Binder design against a YdhG-like domain

A tyrosine lay at the centre of the site, on a strand of the target, with lysine and arginine side chains beside it. The target was a YdhG-like domain-containing protein from Bacteria candidate phyla, and the binder a three-helix minibinder of 65 residues. All structures were computed, and each effect came from comparing predicted interfaces, not from measurement.

Target sequence: MTTISHYSSINDLLSKLSPEHRFLVEKARTLLLKYGAKETLKSIHICYKFPNNMRFYLNSYKKKFPILSCNCYRIFDEYPMLQHLFDAQAKYITKIFLRNEDVFQQKAIEQLIKLTSESKPTKNSL

Starting binder: PSPRFRRIAREHIRLGRRLARRGVISRDDVIDLVNSLRIVGLAEEARVILRVYRRVRREADAAAQ

Predicted complex (target, then binder):
Amino acid sequence: MTTISHYSSINDLLSKLSPEHRFLVEKARTLLLKYGAKETLKSIHICYKFPNNMRFYLNSYKKKFPILSCNCYRIFDEYPMLQHLFDAQAKYITKIFLRNEDVFQQKAIEQLIKLTSESKPTKNSL
Amino acid sequence: PSPRFRRIAREHIRLGRRLARRGVISRDDVIDLVNSLRIVGLAEEARVILRVYRRVRREADAAAQ
């Protein structure tokens, strides 16, 4: 921890983003809070946890685009019309690049967030 | 991920392992650490954290009998 840059708050993290990245992160943040996520600063990401234990993560951290990540494969399996949103997939994690305002897919991203927040709770096996 | 990013992630892994061995890391924190490592492409490191956490949990469950 002493050698790692540590954000003192979510506002501290946001203040270190470029204005363009901050704008996009704040749009996604507004949607996540709208649907009732609990917001927590974790390590190098902002974590958004819903009552059903589904989670989203936000960070741009020296990336070309901010990244919205989520831990639920099943949403894209159940709602394949949303599959066009994801740009990359790690094991169990789907990544969505938040592009400039002209390509920020607010309706589709909001639908993903809403459906994820309403999905059947899953037991998070460790 | 950049070399600086990898270094930060590895330091968080070392901390997570210490906290898991002491029984002070919550299930939620482990989930978020594992997910963060997966997001940045450090899947093997995520597996190590999971293995350590599962072992600590099994030992704690056995001791509580």

That tyrosine was Y57. The binder laid helix 2 across it, with acidic residues facing the target's K42, K49 and R55. Helix 1 reached the target's I44 and Y61, and helix 3 met its terminal L126. Every substitution below was made in the binder and compared with the baseline, the best design up to that point.

1. E45D left predicted affinity about the same. Neither glutamate nor the shorter aspartate made lasting contact with the target from this helix 3 position. The target's Y61 traded a hydrogen bond with binder R4 for contact with binder I39 and V40. The starting design remained the baseline.

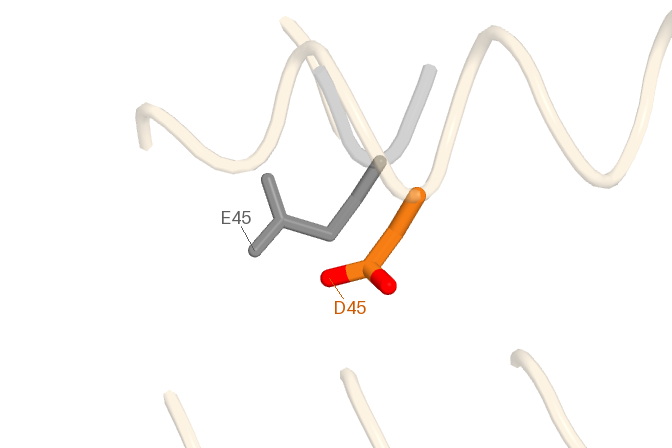
E45D, with no target residue close enough to draw; close-ups show old side chains in gray, new ones in orange and target residues in blue. In every panel, a dashed line is a polar contact in that particular model; the description keeps to bonds found in a majority of the models.

2. With D29V, D32N and R57W, the binder was predicted to bind far more weakly and could not be placed reliably. On helix 2, D29 had formed a salt bridge to the target's K42, and D32 to its K42 and R55. Binder R57 had only grazed the target's L126. Losing negative charge against a basic patch was a plausible cause, though the substitutions were not separated here.

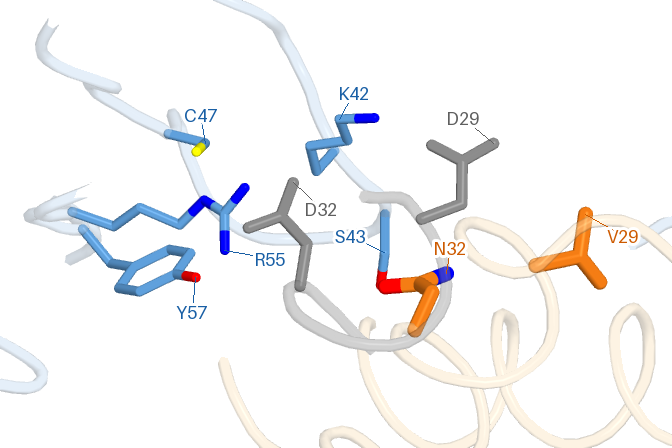
D32N and D29V, laid onto the earlier pose, near target K42, R55 and Y57.

3. D32N alone made predicted affinity far lower, again leaving no dependable pose. Besides its salt bridges, D32 had rested against the target's Y57 and hydrogen-bonded to it. Asparagine has nearly the same shape and can still form hydrogen bonds, so the missing charge was the likely explanation.

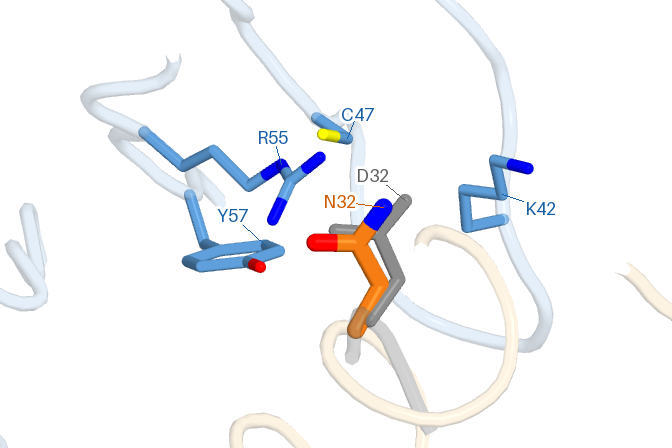
D32N, laid onto the earlier pose, with target K42, C47, R55 and Y57.

4. The design carrying I8Q, N35S and R38Q was predicted to bind much worse, and its placement was uncertain. On helix 2, N35 had hydrogen-bonded to the target's Y57, and R38 had lain along its Y92 and I93. Binder I8 had been peripheral. Serine may have been too short to reach Y57, but no substitution could be singled out.

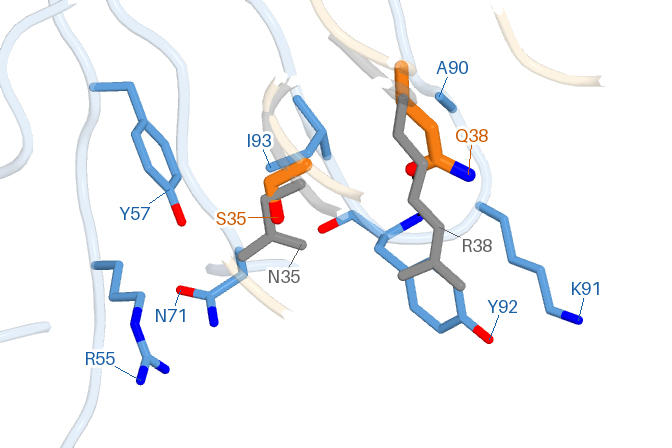
R38Q and N35S with target Y57, Y92 and I93.

5. R4L made no appreciable difference to predicted binding. This helix 1 arginine had hydrogen-bonded to the target's Y61 while sitting near the like charge of its K62. Leucine did neither, so a lost bond and a relieved repulsion may have cancelled, or both may have been minor.

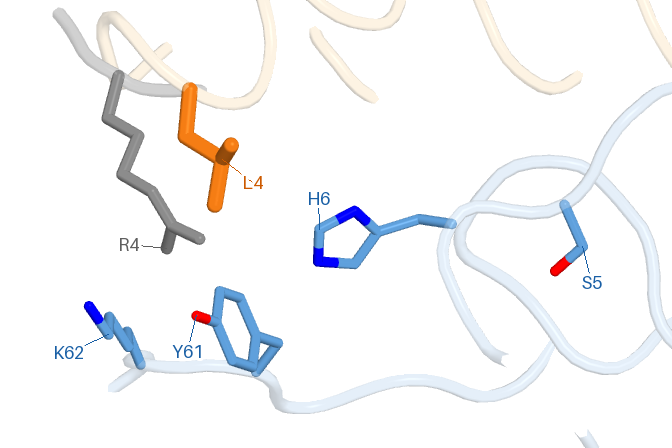
R4L beside target Y61 and K62.

6. Predicted affinity was far lower with R4M, H12T and I39Q, and no convincing complex emerged. On helix 2, I39 had nestled among the target's H45, Y57, S69 and I93, while H12 on helix 1 had hydrogen-bonded to the target's S43. Since R4 had already proved replaceable, a polar amide in the snug I39 site was a reasonable but unproven suspect.

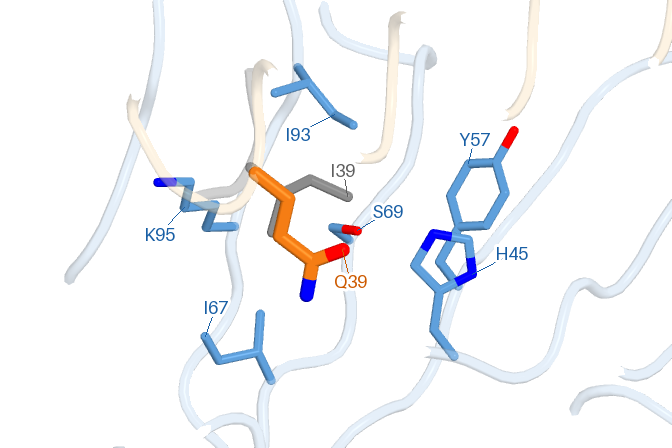
I39Q among target H45, Y57, S69 and I93.

7. D29G, I31F and R54H together were predicted to bind far more weakly, without a trustworthy pose. Glycine removed the salt bridge to the target's K42 and tends to destabilize helices. Phenylalanine added bulk where I31 had fitted against the target's R55, N124 and L126, and histidine replaced an arginine bonded to the backbone of that L126. Any of these could have contributed.

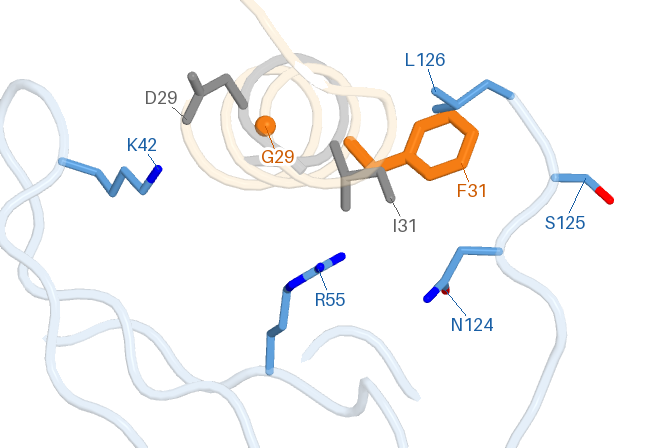
I31F and D29G, laid onto the earlier pose, near target K42, R55 and L126.

8. For R38W, predicted affinity was essentially unchanged. Tryptophan kept the arginine's contacts with the target's Y92 and I93 and also reached its K91, while binder I39 traded the target's H45 for Y61. This loop seemed to accept a broad side chain without needing a positive charge. The substitution was not kept.

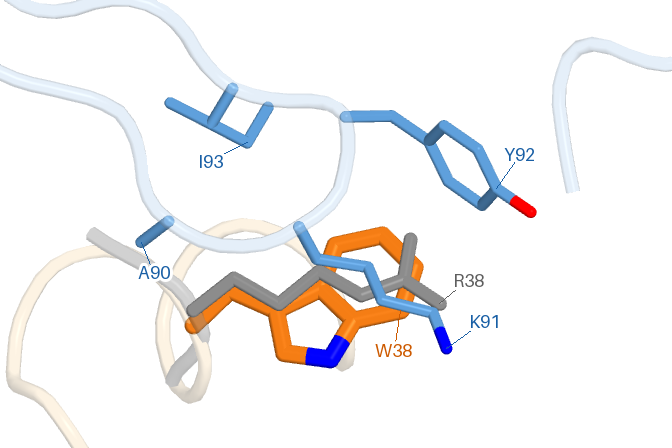
R38W against target K91, Y92 and I93.

9. D32A was predicted to bind far worse, and the binder again had no reliable position. Alanine could neither pair with the target's K42 and R55 nor hydrogen-bond to its Y57. Together with D32N, this suggested that the site needed a carboxylate.

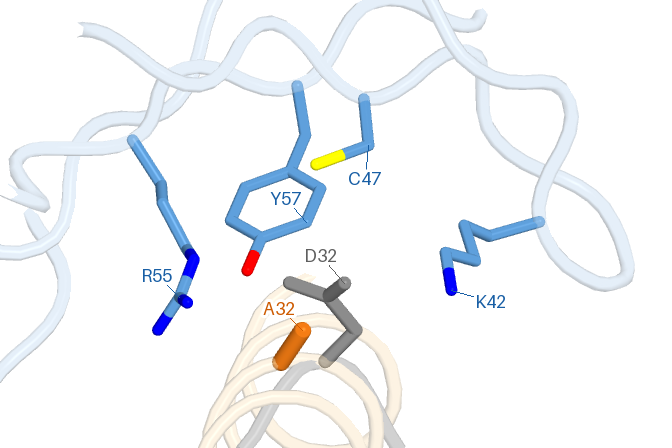
D32A, laid onto the earlier pose, with target K42, R55 and Y57.

10. I8F was predicted to bind about as tightly as the baseline. On helix 1, isoleucine had only brushed the target's I44 and Y61. The larger ring reached the target's H6, but binder R4 lost its hydrogen bond, and the extra bulk brought no evident benefit.

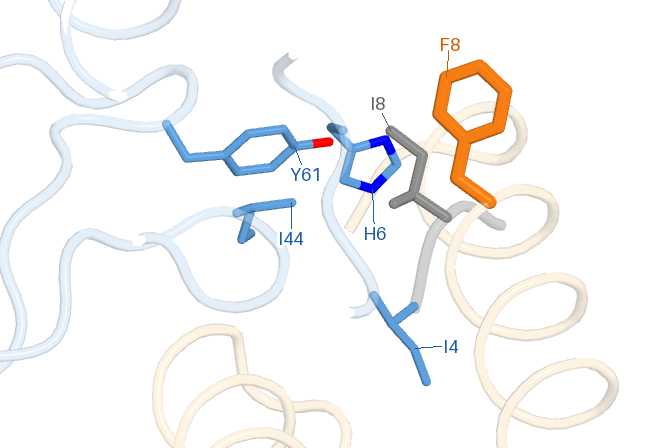
I8F near target H6, I44 and Y61.

11. Combining F5L, H12Q and S36N left predicted affinity level. L5 still touched the target's Y61 but no longer its I44, and Q12 stayed against the target's I4 and S43 without the histidine's hydrogen bond. N36 preserved the bond from helix 2 to the target's H45. The lost helix 1 contacts appeared dispensable, although new contacts from binder I39 and V40 to the target's Y61 may have compensated.

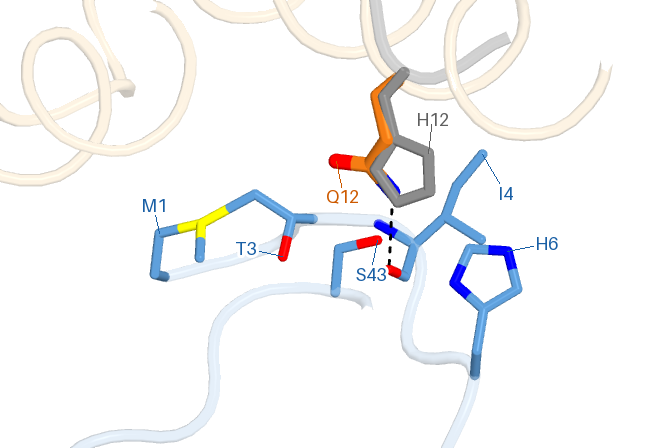
H12Q near target I4 and S43.

12. With G41D, E45D and R54Q, the binder was predicted to bind far more tightly, and this design became the baseline. Positions 41 and 45 had made no lasting target contacts. Now D41, in the loop after helix 2, formed a salt bridge to the target's K95, and D45 to its K63, while Q54 gave up the hold on its L126. The pose shifted: binder R4 and F5 left the target, binder V48 on helix 3 met the target's H6, and binder D28 gained a salt bridge to the target's K42. Better charge matching probably helped, but E45D alone had been neutral, and the credit belonged to the combination.

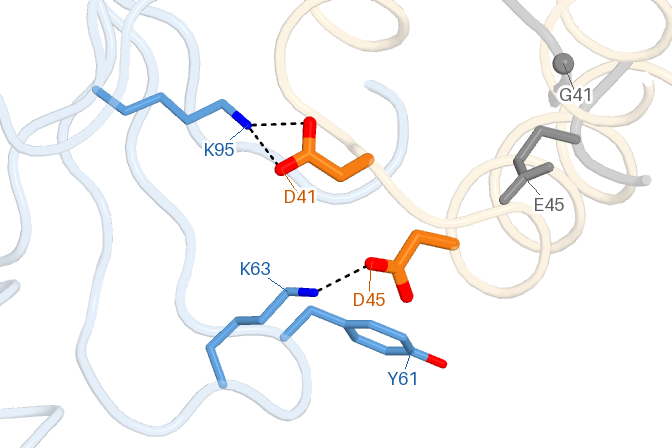
E45D and G41D with target Y61, K63 and K95, the old binder laid onto the new pose.

13. L42E had little effect on predicted affinity and was not carried forward. Leucine and glutamate alike only skimmed the target's K63 from this loop position. An added acid apparently offered little unless it was placed to pair with a lysine.

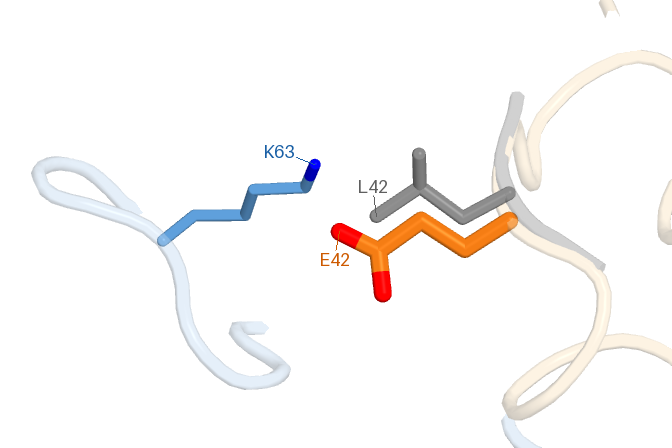
L42E near target K63.

14. R38Q, I39A and V56I gave much lower predicted affinity and no credible pose. Alanine would have left a gap where I39 had met the target's H45, Y57, S69 and I93. The other substitutions altered contacts with the target's Y92 and I93 from helix 2, and with its T2 and I4 from helix 3. Both R38Q and a replacement of I39 had appeared in earlier designs with steep predicted losses, but neither was tested alone.

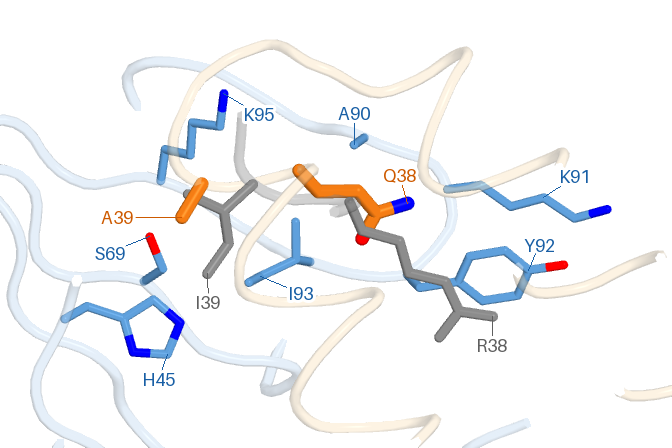
I39A and R38Q with target H45, S69, Y92 and I93.

15. R38F was predicted to bind neither better nor worse. Phenylalanine made only glancing contact with the target's A90, I93 and K95, whereas arginine had lain against its Y92 and I93. As with tryptophan, an aromatic ring was tolerated without gain, and arginine stayed.

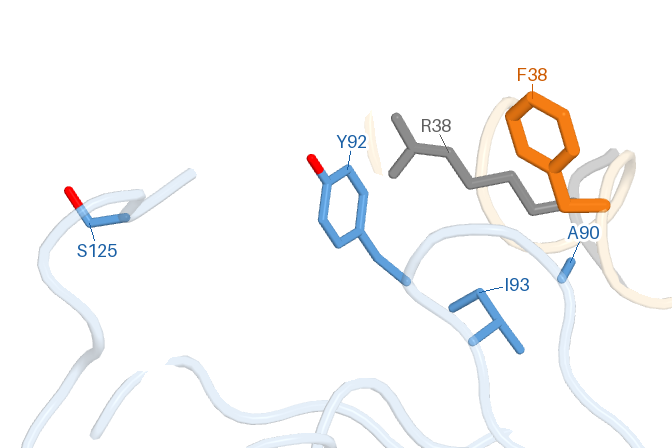
R38F near target A90, Y92 and I93.

16. The design with R27W, E44Q and V48R was predicted to bind worse. Position 27 was clear of the target before and after. On helix 3, Q44 lost the glutamate's salt bridge to the target's K62, and R48 lost the valine's contacts with its H6, I44 and Y61. The pose moved, drawing binder I49 away and bringing helix 1 back. A long, charged side chain probably suited this largely nonpolar patch poorly, though the lost salt bridge could also have mattered.

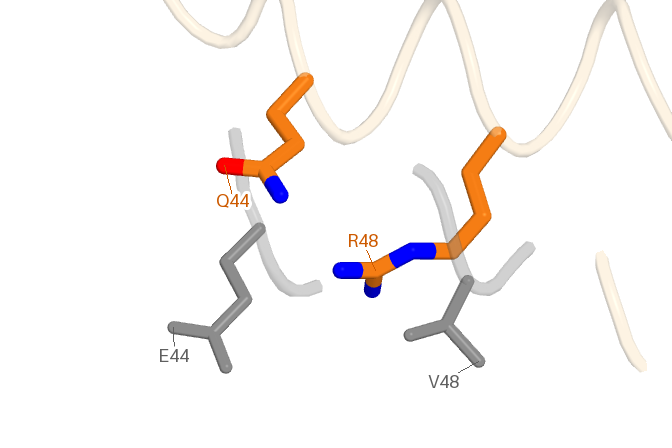
V48R and E44Q, the old binder laid onto the new pose, with no target residue close enough to draw.

17. After I25F, predicted affinity was far lower. This residue, in the loop before helix 2, had lightly touched the target's I4, and the phenylalanine only grazed its T2. Those contacts did not explain the drop. The ring may have disturbed the binder's own packing, since the pose shifted, separating binder D28 from the target's K42 and binder V48 from the target's H6.

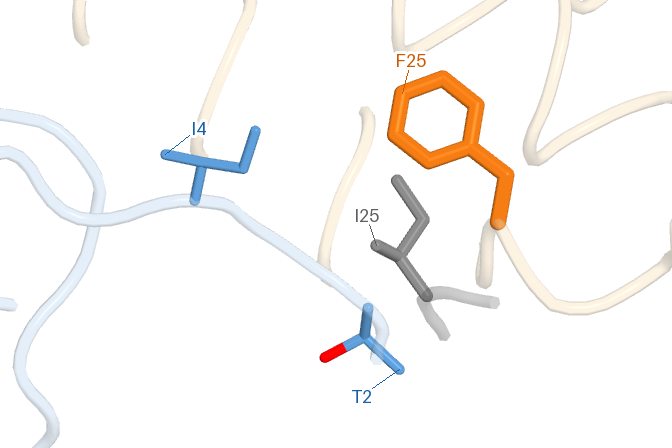
I25F near target T2 and I4.

18. I31P, D32E and D45Y were together predicted to bind much more weakly, with the binder's position unresolved. Proline, replacing a contact with the target's R55, was likely to distort helix 2, and tyrosine removed the salt bridge to the target's K63. Glutamate kept the charge at position 32 but lengthened the side chain. Whether it would have been tolerated alone remained unknown.

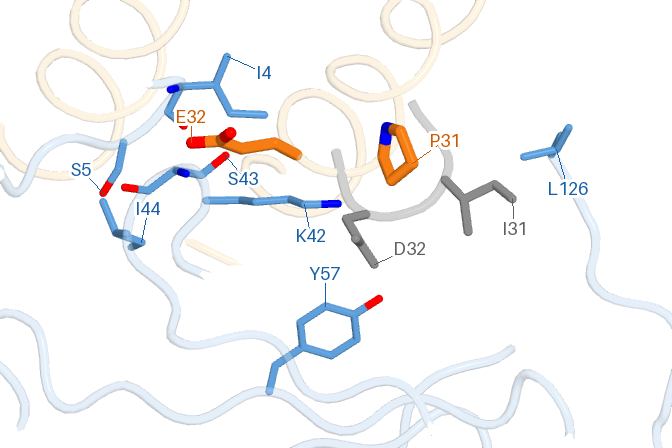
D32E and I31P, laid onto the earlier pose, near target K42, S43 and Y57.

19. H12A was predicted to bind better and became the baseline. Neither histidine nor alanine at this helix 1 position held the target in this pose, so the effect was presumably indirect. Binder D32 gained contact with the target's C47, and binder Y53 and E59 hydrogen-bonded to its S43 and T2, although binder V48 left its I44. The small, helix-favoring alanine may have let helix 3 settle differently.

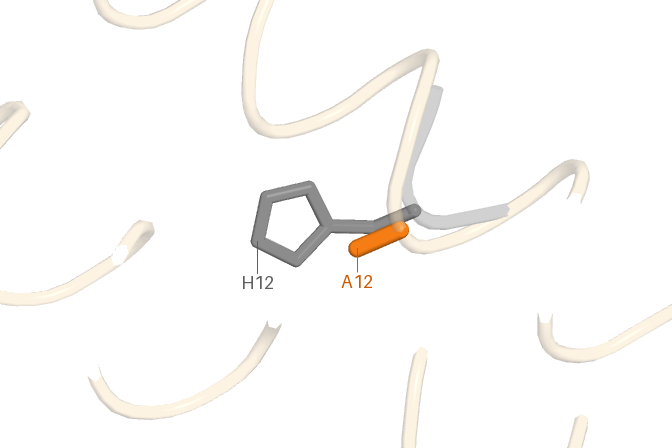
H12A, with no target residue close enough to draw.

The best design overall was design 19, carrying H12A, G41D, E45D and R54Q. It had a confidently modelled interface and was predicted to bind far better than the start.

Final binder: PSPRFRRIAREAIRLGRRLARRGVISRDDVIDLVNSLRIVDLAEDARVILRVYQRVRREADAAAQ

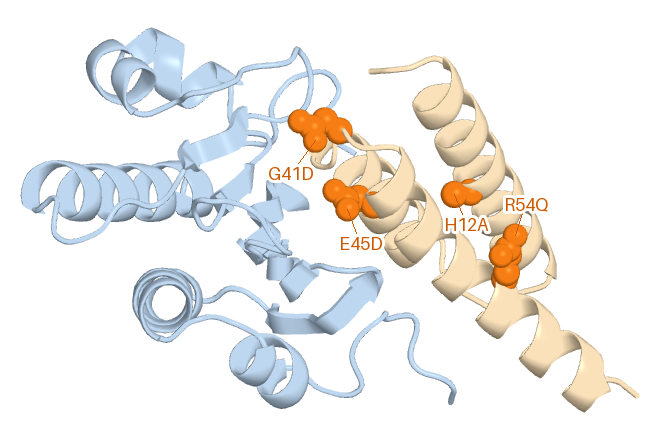
The final complex, with the target in pale blue, the binder in pale orange and side chains that differ from the start as orange spheres.

Above all, the predictions favored an aspartate at binder position 32, paired with the target's K42 and R55 and hydrogen-bonded to its Y57. Binder D28 and D29 extended this acidic face, and D45 paired with the target's K63. The salt bridge from binder D41 to the target's K95 did not feature in the final interface, so its role was less certain.

The favored pose also used polar binder N35 and S36 against the target's Y57 and H45, nonpolar I31 and I39 along helix 2, and a large side chain at position 38. Along helix 3, the binder's compact V48, I49, V52 and V56 covered the target's I4, H6, I44 and Y61, while binder Y53, R55 and E59 supplied hydrogen bonds. Most of these preferences rested on contacts or combined substitutions. Helix 1 did not need to touch the target, and alanine was preferred to histidine at position 12.

The clearest things to avoid were a neutral residue at binder position 32 and phenylalanine at 25. With less certainty, the predictions also argued against shrinking I39 or making it polar, putting arginine at 48, and placing proline or glycine in helix 2.